Side-chain replacements in a minibinder against gluconokinase

Target, gluconokinase: MKLILVMGVSSSGKSTIASLLSDSFNANHTSKPSTFSTFMDADTYHPASNLAKMSSGIPLTDTDRIPWLTHINTVVKQQTSDIVVLGCSALKRGYRDILKDGVDKFVIVYLEGGEEVLRRRIEGRKGHFMKANMLTSQLATLEVPTSDEASQLITVNIDQSMESIVKEIESQLGI

Starting minibinder: SREEEERKEELVPEIPRTYKKVLKILIERGDEEKLEILGEWEKEYLMNGDILTVKQMEEFVKAMRDLVQ

A model of the two together, with the target as the first chain:
Amino acid sequence: MKLILVMGVSSSGKSTIASLLSDSFNANHTSKPSTFSTFMDADTYHPASNLAKMSSGIPLTDTDRIPWLTHINTVVKQQTSDIVVLGCSALKRGYRDILKDGVDKFVIVYLEGGEEVLRRRIEGRKGHFMKANMLTSQLATLEVPTSDEASQLITVNIDQSMESIVKEIESQLGI
Amino acid sequence: SREEEERKEELVPEIPRTYKKVLKILIERGDEEKLEILGEWEKEYLMNGDILTVKQMEEFVKAMRDLVQ
């Protein structure tokens, strides 16, 4: 089983890209007894202890993220599909190390964008204050992935359409 | 700094208190659009707010209060 991690800051489009990429894999492998590709959104896999902490109004810390990332890794390894496409910010190398533990092949898709491009993606939408407020801190937290972390590192600039981003990813994957 | 850490310790409980006050007001007004906005802000804060600076936390408190002005 191959794990494809689609990562980037919260405004980079990682969940949308991961979902579209997984849909494309499945469109090319119809009529199978099992699903060829599974999409996972990391934000939906928090353990109950983290959900309880958040429901009490307390934000998660790095200590709380370890069991969350470990849980995601467990769920990934339980999938029966040939590919798992995971959308996760995964801003630190240590987080990516947890996510890849014990998978057969690990690919990173890094959605790269400068602060100006990312702010333009956020601008113009009412209610997106928090994403704009956090952007500088997320970019400061980001440990840009390096090729030694995965069997393949694909870096794609986000200053293009979602369709173009998916096509560039597929081209580098050889599909 | 020591002053920055002390301010952060004050902001940690202030944020949920402000959220609850603003939430109550928006519910009383039936302002569904602002309720959705506030809910999205709180979710992002709870998942990622530990990386915020003191200035960013203060901006969040102000932004919540501004919703009900």

All structures and outcomes here were predicted by computer, and none was verified by experiment.

1. Think of D50H as a predicted downgrade to binding from the starting design, which served as the first template (the best design so far). Asp50, in binder helix 2, had rested against target Leu60 and Thr61 and formed a salt bridge with Arg65, despite the like charge of nearby Asp62. With histidine there, the binder could not be placed reliably. Pairing with the arginine probably mattered more than relief from that repulsion.

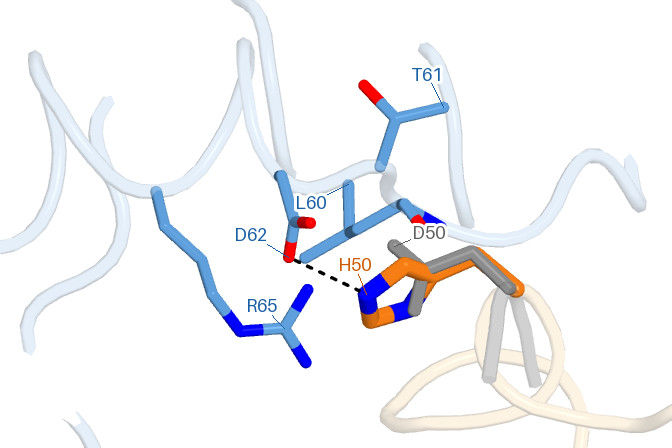
D50H beside target Leu60, Thr61, Asp62 and Arg65, with the old side chain gray, the new one orange and target residues blue. Only one of the repeated predictions is pictured each time, with dashes for its possible hydrogen bonds; only those that persist from model to model count as bonds in the text.

2. Here's what F60R/A63G did to this binder: it sharply lowered predicted affinity. In binder helix 3, Phe60 had lain against target Phe129 and Met130, and Ala63 against Phe129. The variant had no dependable binding position. Arginine brought charge to an oily patch, while glycine removed a methyl group and tends to loosen helices, so either could have been responsible.

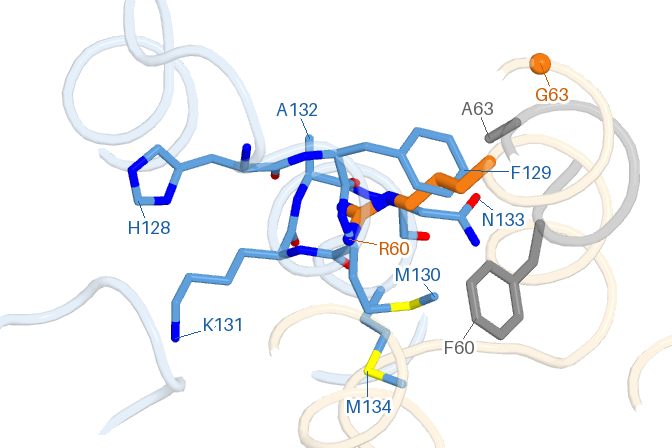
F60R/A63G laid onto the template's pose, near target Phe129, Met130 and their neighbors.

3. Relative to the template, M47I/N48H weakened the modelled association with the target. In helix 2, Ile47 kept the backbone hydrogen bond to target Arg65 but lost methionine's contact with target Asp43, while His48 met target Met134 as asparagine had. New salt bridges formed to target Lys126 and Lys131, but binder Ile37 and Trp41 lost their hold on target Gly127, and binder Glu44 left Met134. Isoleucine, branched close to the backbone, may have fitted poorly, though its effect was not separated from histidine's.

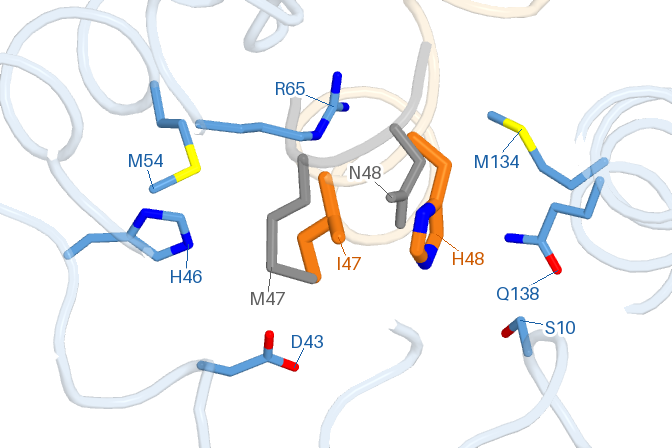
M47I/N48H with target residues including Asp43, Arg65 and Met134.

4. L46Y/F60M in the binder greatly weakened predicted binding to the target. Leu46 of helix 2 had nestled among target Met54, Gly57 and Ile58, its backbone hydrogen-bonded to that of target Leu60. No trustworthy complex emerged for the variant. Tyrosine may have been too bulky for that niche, and methionine may have been a poor substitute for the ring lying against target Phe129.

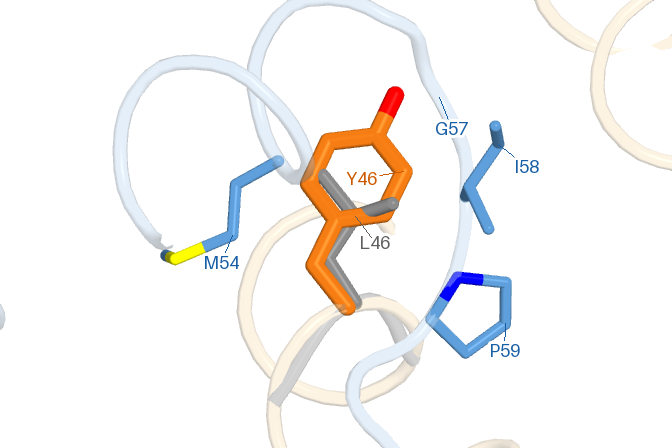
L46Y among target Met54, Gly57, Ile58 and Pro59.

5. The effect of L46S/D50G on computed binding, judged against the template, was a large reduction. Serine lacked the nonpolar bulk that had reached target Met54 and Ile58, and glycine had no charge to offer target Arg65. The binder's placement became uncertain, plausibly because neighboring anchors on helix 2 were removed together.

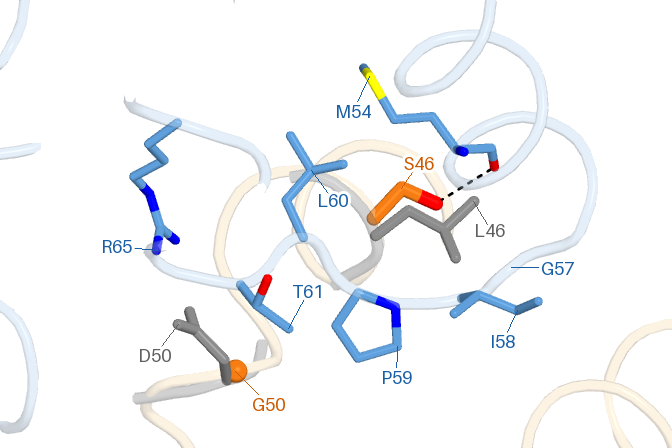
L46S/D50G with target residues including Met54, Ile58, Leu60 and Arg65.

6. Think of E33D/E40Q as roughly neutral for predicted binding. In helix 2, Glu33 had only grazed target Lys126, whereas Asp33 formed a salt bridge with it. Binder Glu40 had no lasting partner, and Gln40 merely brushed target Lys126 and Gly127. Binder Glu36 and Ile37 also engaged the lysine. Such contacts with a flexible loop side chain may have been worth little, and the template was kept.

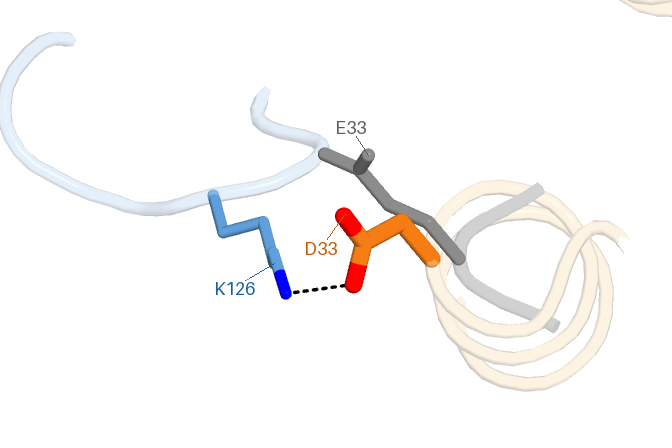
E33D beside target Lys126.

7. Here's what F60V did to this binder: it lowered the expected affinity. Binder Phe60 had covered target Phe129 and Met130, and with valine no convincing arrangement was found. Being nonpolar was apparently insufficient here. The patch seemed to need a broad aromatic surface, a reading consistent with the earlier arginine and methionine variants.

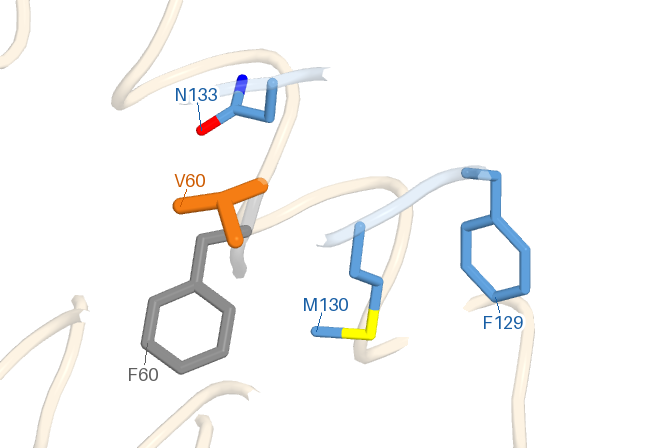
F60V near target Phe129, Met130 and Asn133.

8. Relative to the template, Y45L greatly weakened the predicted association. Tyr45 of helix 2 had leaned on target Pro59, and the leucine variant could not be positioned with confidence. Aromatic rings often stack well against proline, so losing that flat face was a likely cause. A modest-looking contact evidently did not make this residue dispensable.

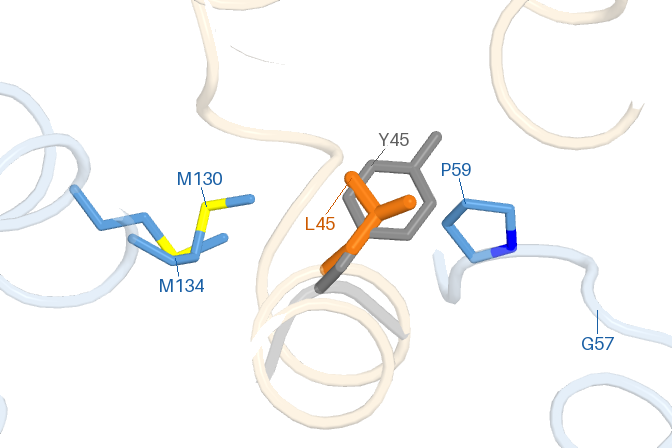
Y45L with target Gly57, Pro59, Met130 and Met134.

9. I37L in the binder left modelled binding about as it was. Leucine sat against target Gly127 just as isoleucine had, and binder Tyr45 picked up a contact with target Met130. Glycine presents mainly backbone, which probably did little to distinguish between these equally sized side chains. The replacement was not carried forward.

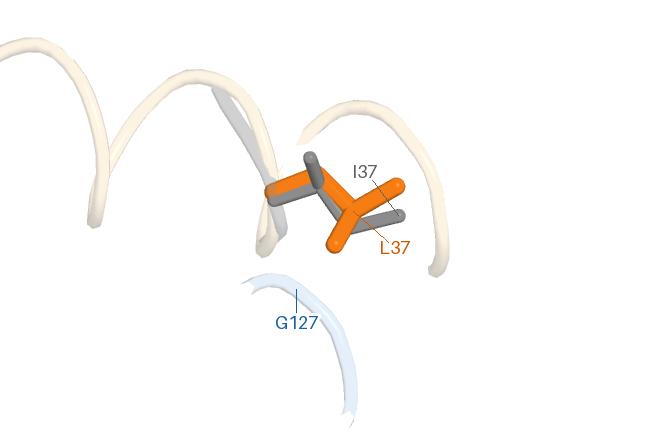
I37L next to target Gly127.

10. The effect of E33L/L52Q on predicted binding was a steep reduction from the template. Leu52, in the binder loop between helices 2 and 3, had pressed against target Met134, while binder Glu33 had scarcely reached target Lys126. The variant's position on the target was unresolved. A polar amide facing methionine seemed the likelier problem, but neither replacement was tried alone.

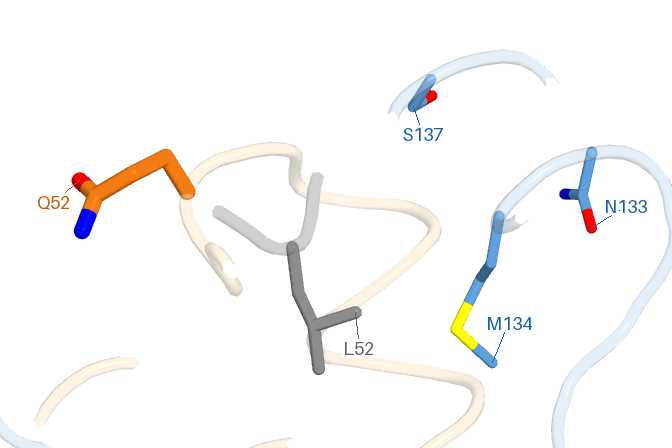
L52Q near target Asn133, Met134 and Ser137.

11. Think of Y45F/Q56I as a downgrade to computed binding. Gln56 of helix 3 had hydrogen-bonded with target Asn133 and Ser137, which an isoleucine side chain cannot do. Phenylalanine preserved the ring that had met target Pro59 but dropped its hydroxyl. With no reliable model of this complex, the loss could not be assigned to either replacement.

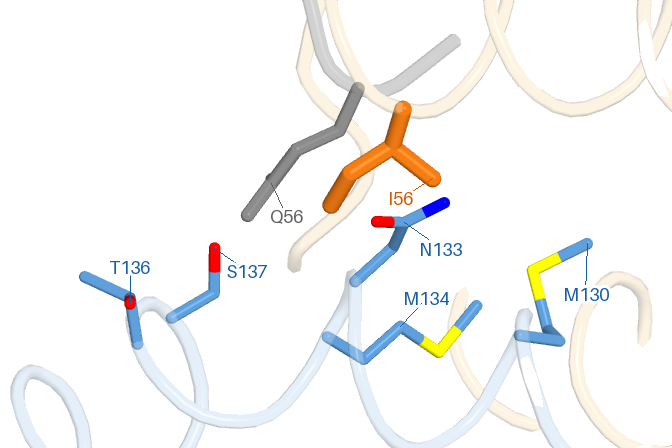
Q56I with target residues including Asn133, Thr136 and Ser137.

12. Here's what I37T/E59D did to this binder: it kept predicted affinity about level. Binder Thr37 gave up the contact with target Gly127, and binder Trp41 lost its hydrogen bond to that glycine. In helix 3, Glu59 had lain against target Phe129, whereas Asp59 only skimmed Phe129 and Asn133. New contacts from binder Glu36 to target Lys126 and from binder Tyr45 to target Met130 may have compensated. The starting design remained the template.

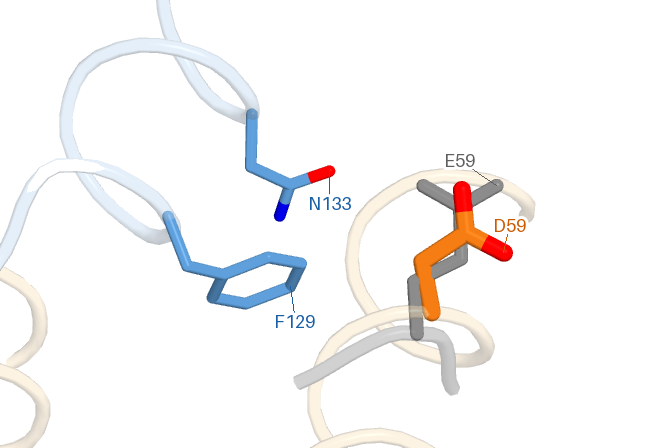
E59D beside target Phe129 and Asn133.

13. Relative to the template, V12I/M47L strengthened the modelled association with the target. Binder Leu47 traded methionine's contact with target Asp43 for packing against His46 and Met54, and kept the backbone hydrogen bond to Arg65. Binder Glu36 also gained a salt bridge with target Lys126. Leucine, which branches farther out than the isoleucine tried earlier, may have reached better-suited neighbors. Position 12, in helix 1, had no persistent target contact before or after, but a contribution could not be excluded. This variant became the template.

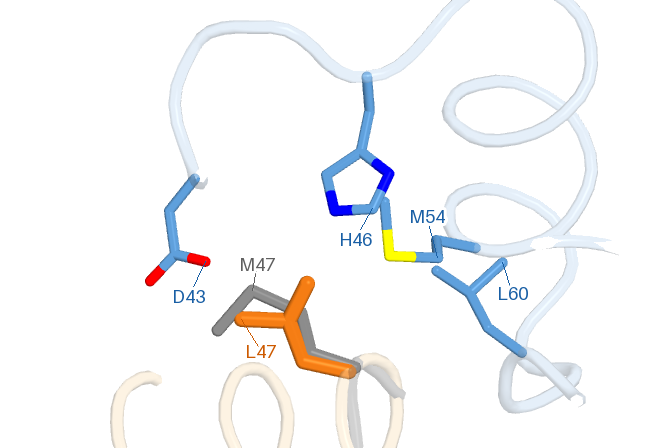
M47L among target Asp43, His46, Met54 and Leu60.

14. P16H in the binder strengthened predicted binding to the target. Pro16 of helix 1 had hardly reached target Gly57. Histidine settled against target Ser56 and Gly57 and hydrogen-bonded to the Ser56 backbone. Binder Ile12 now met target Pro59, although binder Gln56 lost part of its grip on target Asn133. The longer, polar side chain probably extended the interface, and removing proline may also have steadied the helix. His16 was carried forward.

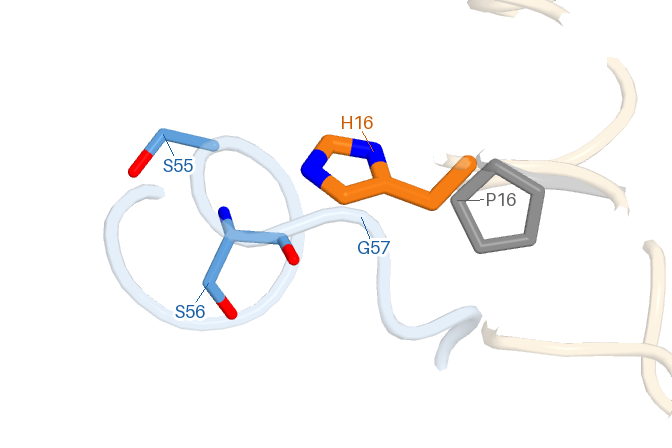
P16H near target Ser55, Ser56 and Gly57.

15. The effect of E33D on computed binding, judged against the new template, was essentially neutral. Here binder Glu33 had formed a salt bridge with target Lys126, and the shorter aspartate made no sustained contact. Losing the bridge at no evident cost suggested that it contributed little. Glu33 stayed.

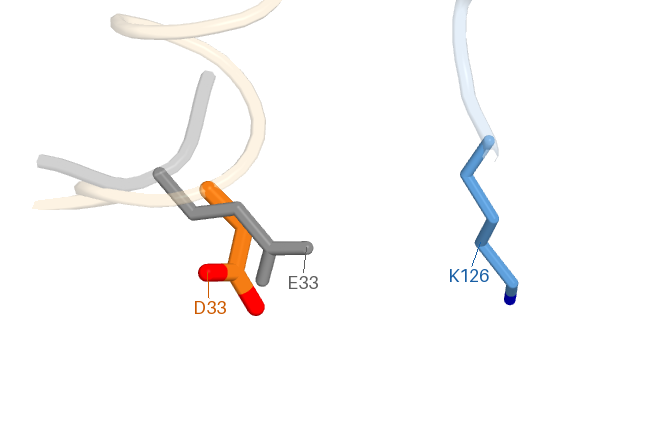
E33D with target Lys126.

16. Think of E59D as a predicted upgrade to binding. Aspartate lay against target Phe129 as glutamate had, so the local contact did not explain the gain. Elsewhere, binder Glu44 gained a hydrogen bond to target Ser10 and binder Gln56 recovered its contacts with target Asn133, perhaps through a small shift in seating. The neutral result of variant 12 might have reflected the accompanying I37T or the earlier template. Asp59 joined the template.

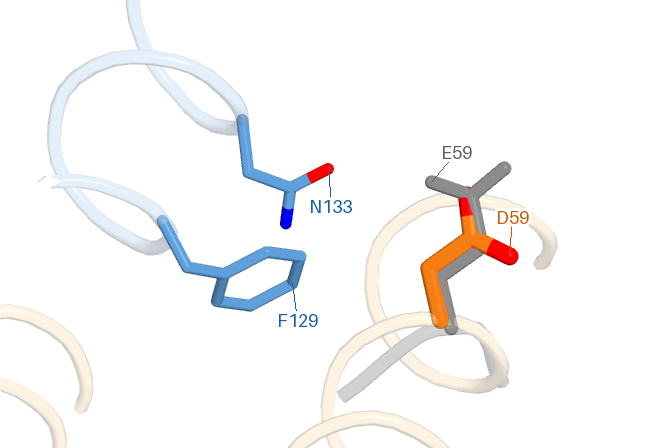
E59D near target Phe129 and Asn133.

17. Here's what E33D did to the updated binder: it left expected affinity about the same. Binder Glu33 had both rested against target Lys126 and paired with its charge, while Asp33 retained only the salt bridge. Across the templates, the length of this acidic side chain appeared to matter little, and the replacement was not adopted.

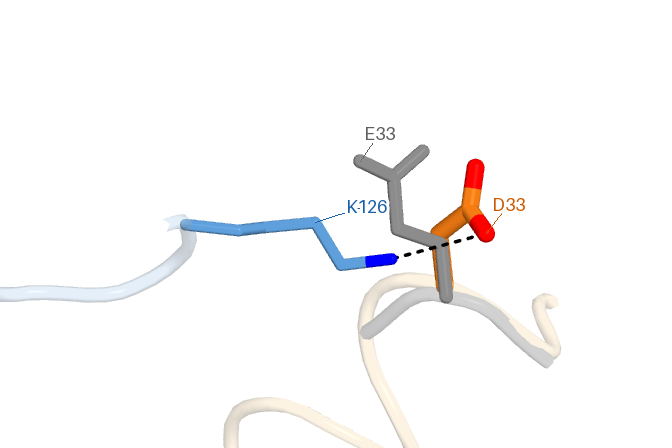
E33D alongside target Lys126.

18. Relative to the template, L23E did not appreciably alter the predicted association. Neither leucine nor glutamate at this helix 1 position made a stable contact with the target, which probably explained why a new charge was tolerated. Binder Gln56 again loosened its hold on target Asn133 without a clear penalty. The template was retained.

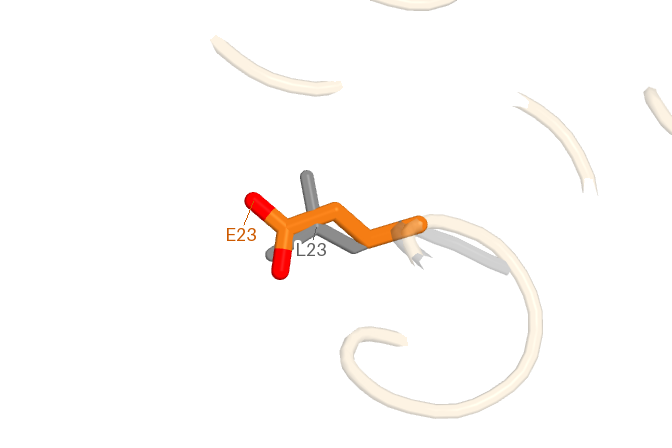
L23E in the binder, with no target residue close enough to be drawn.

The best design overall was variant 16, which carried V12I/P16H/M47L/E59D. It was predicted to bind far better than the starting design, and its interface was modelled with confidence.

Final minibinder: SREEEERKEELIPEIHRTYKKVLKILIERGDEEKLEILGEWEKEYLLNGDILTVKQMEDFVKAMRDLVQ

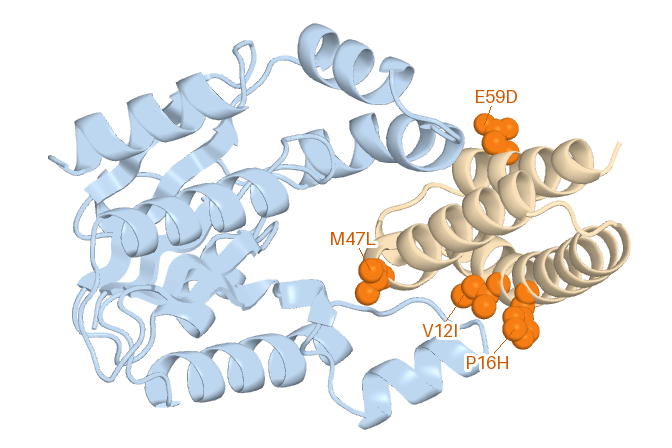
The whole final complex, with the target pale blue, the binder pale orange and the side chains of V12I/P16H/M47L/E59D as orange spheres.

The predictions favored a binder that covered two largely nonpolar regions of gluconokinase. Around target Met54 to Pro59, they favored tyrosine at binder position 45 and leucines at 46 and 47, with Asp50 nearby to pair with target Arg65. Helix 1 extended this surface through His16 and Ile12. In the final model, His16 still lay against target Ser56 and Gly57, though its hydrogen bond was no longer seen.

Around target Phe129, Met130 and Met134, the predictions favored a large aromatic side chain at binder position 60 and, in the improved template, the shorter acid at 59. The best design also kept nonpolar Leu52, small Ala63 and hydrogen-bonding Gln56, although the evidence for these, as for positions 12, 46 and 47, came from paired replacements. Binder Trp41, Glu44 and Ile51 supplied further packing and polar contacts but were never varied.

The predictions argued most directly against swapping the rings at 45 or 60 for smaller aliphatic side chains, or removing the acid at 50. Paired replacements also cautioned against polar or charged residues at 46, 52 and 60, and against a bulky ring at 46. Conservative replacements at 33, 37 and 40 made little difference, and extra salt bridges to target Lys126 brought no consistent gain in predicted binding.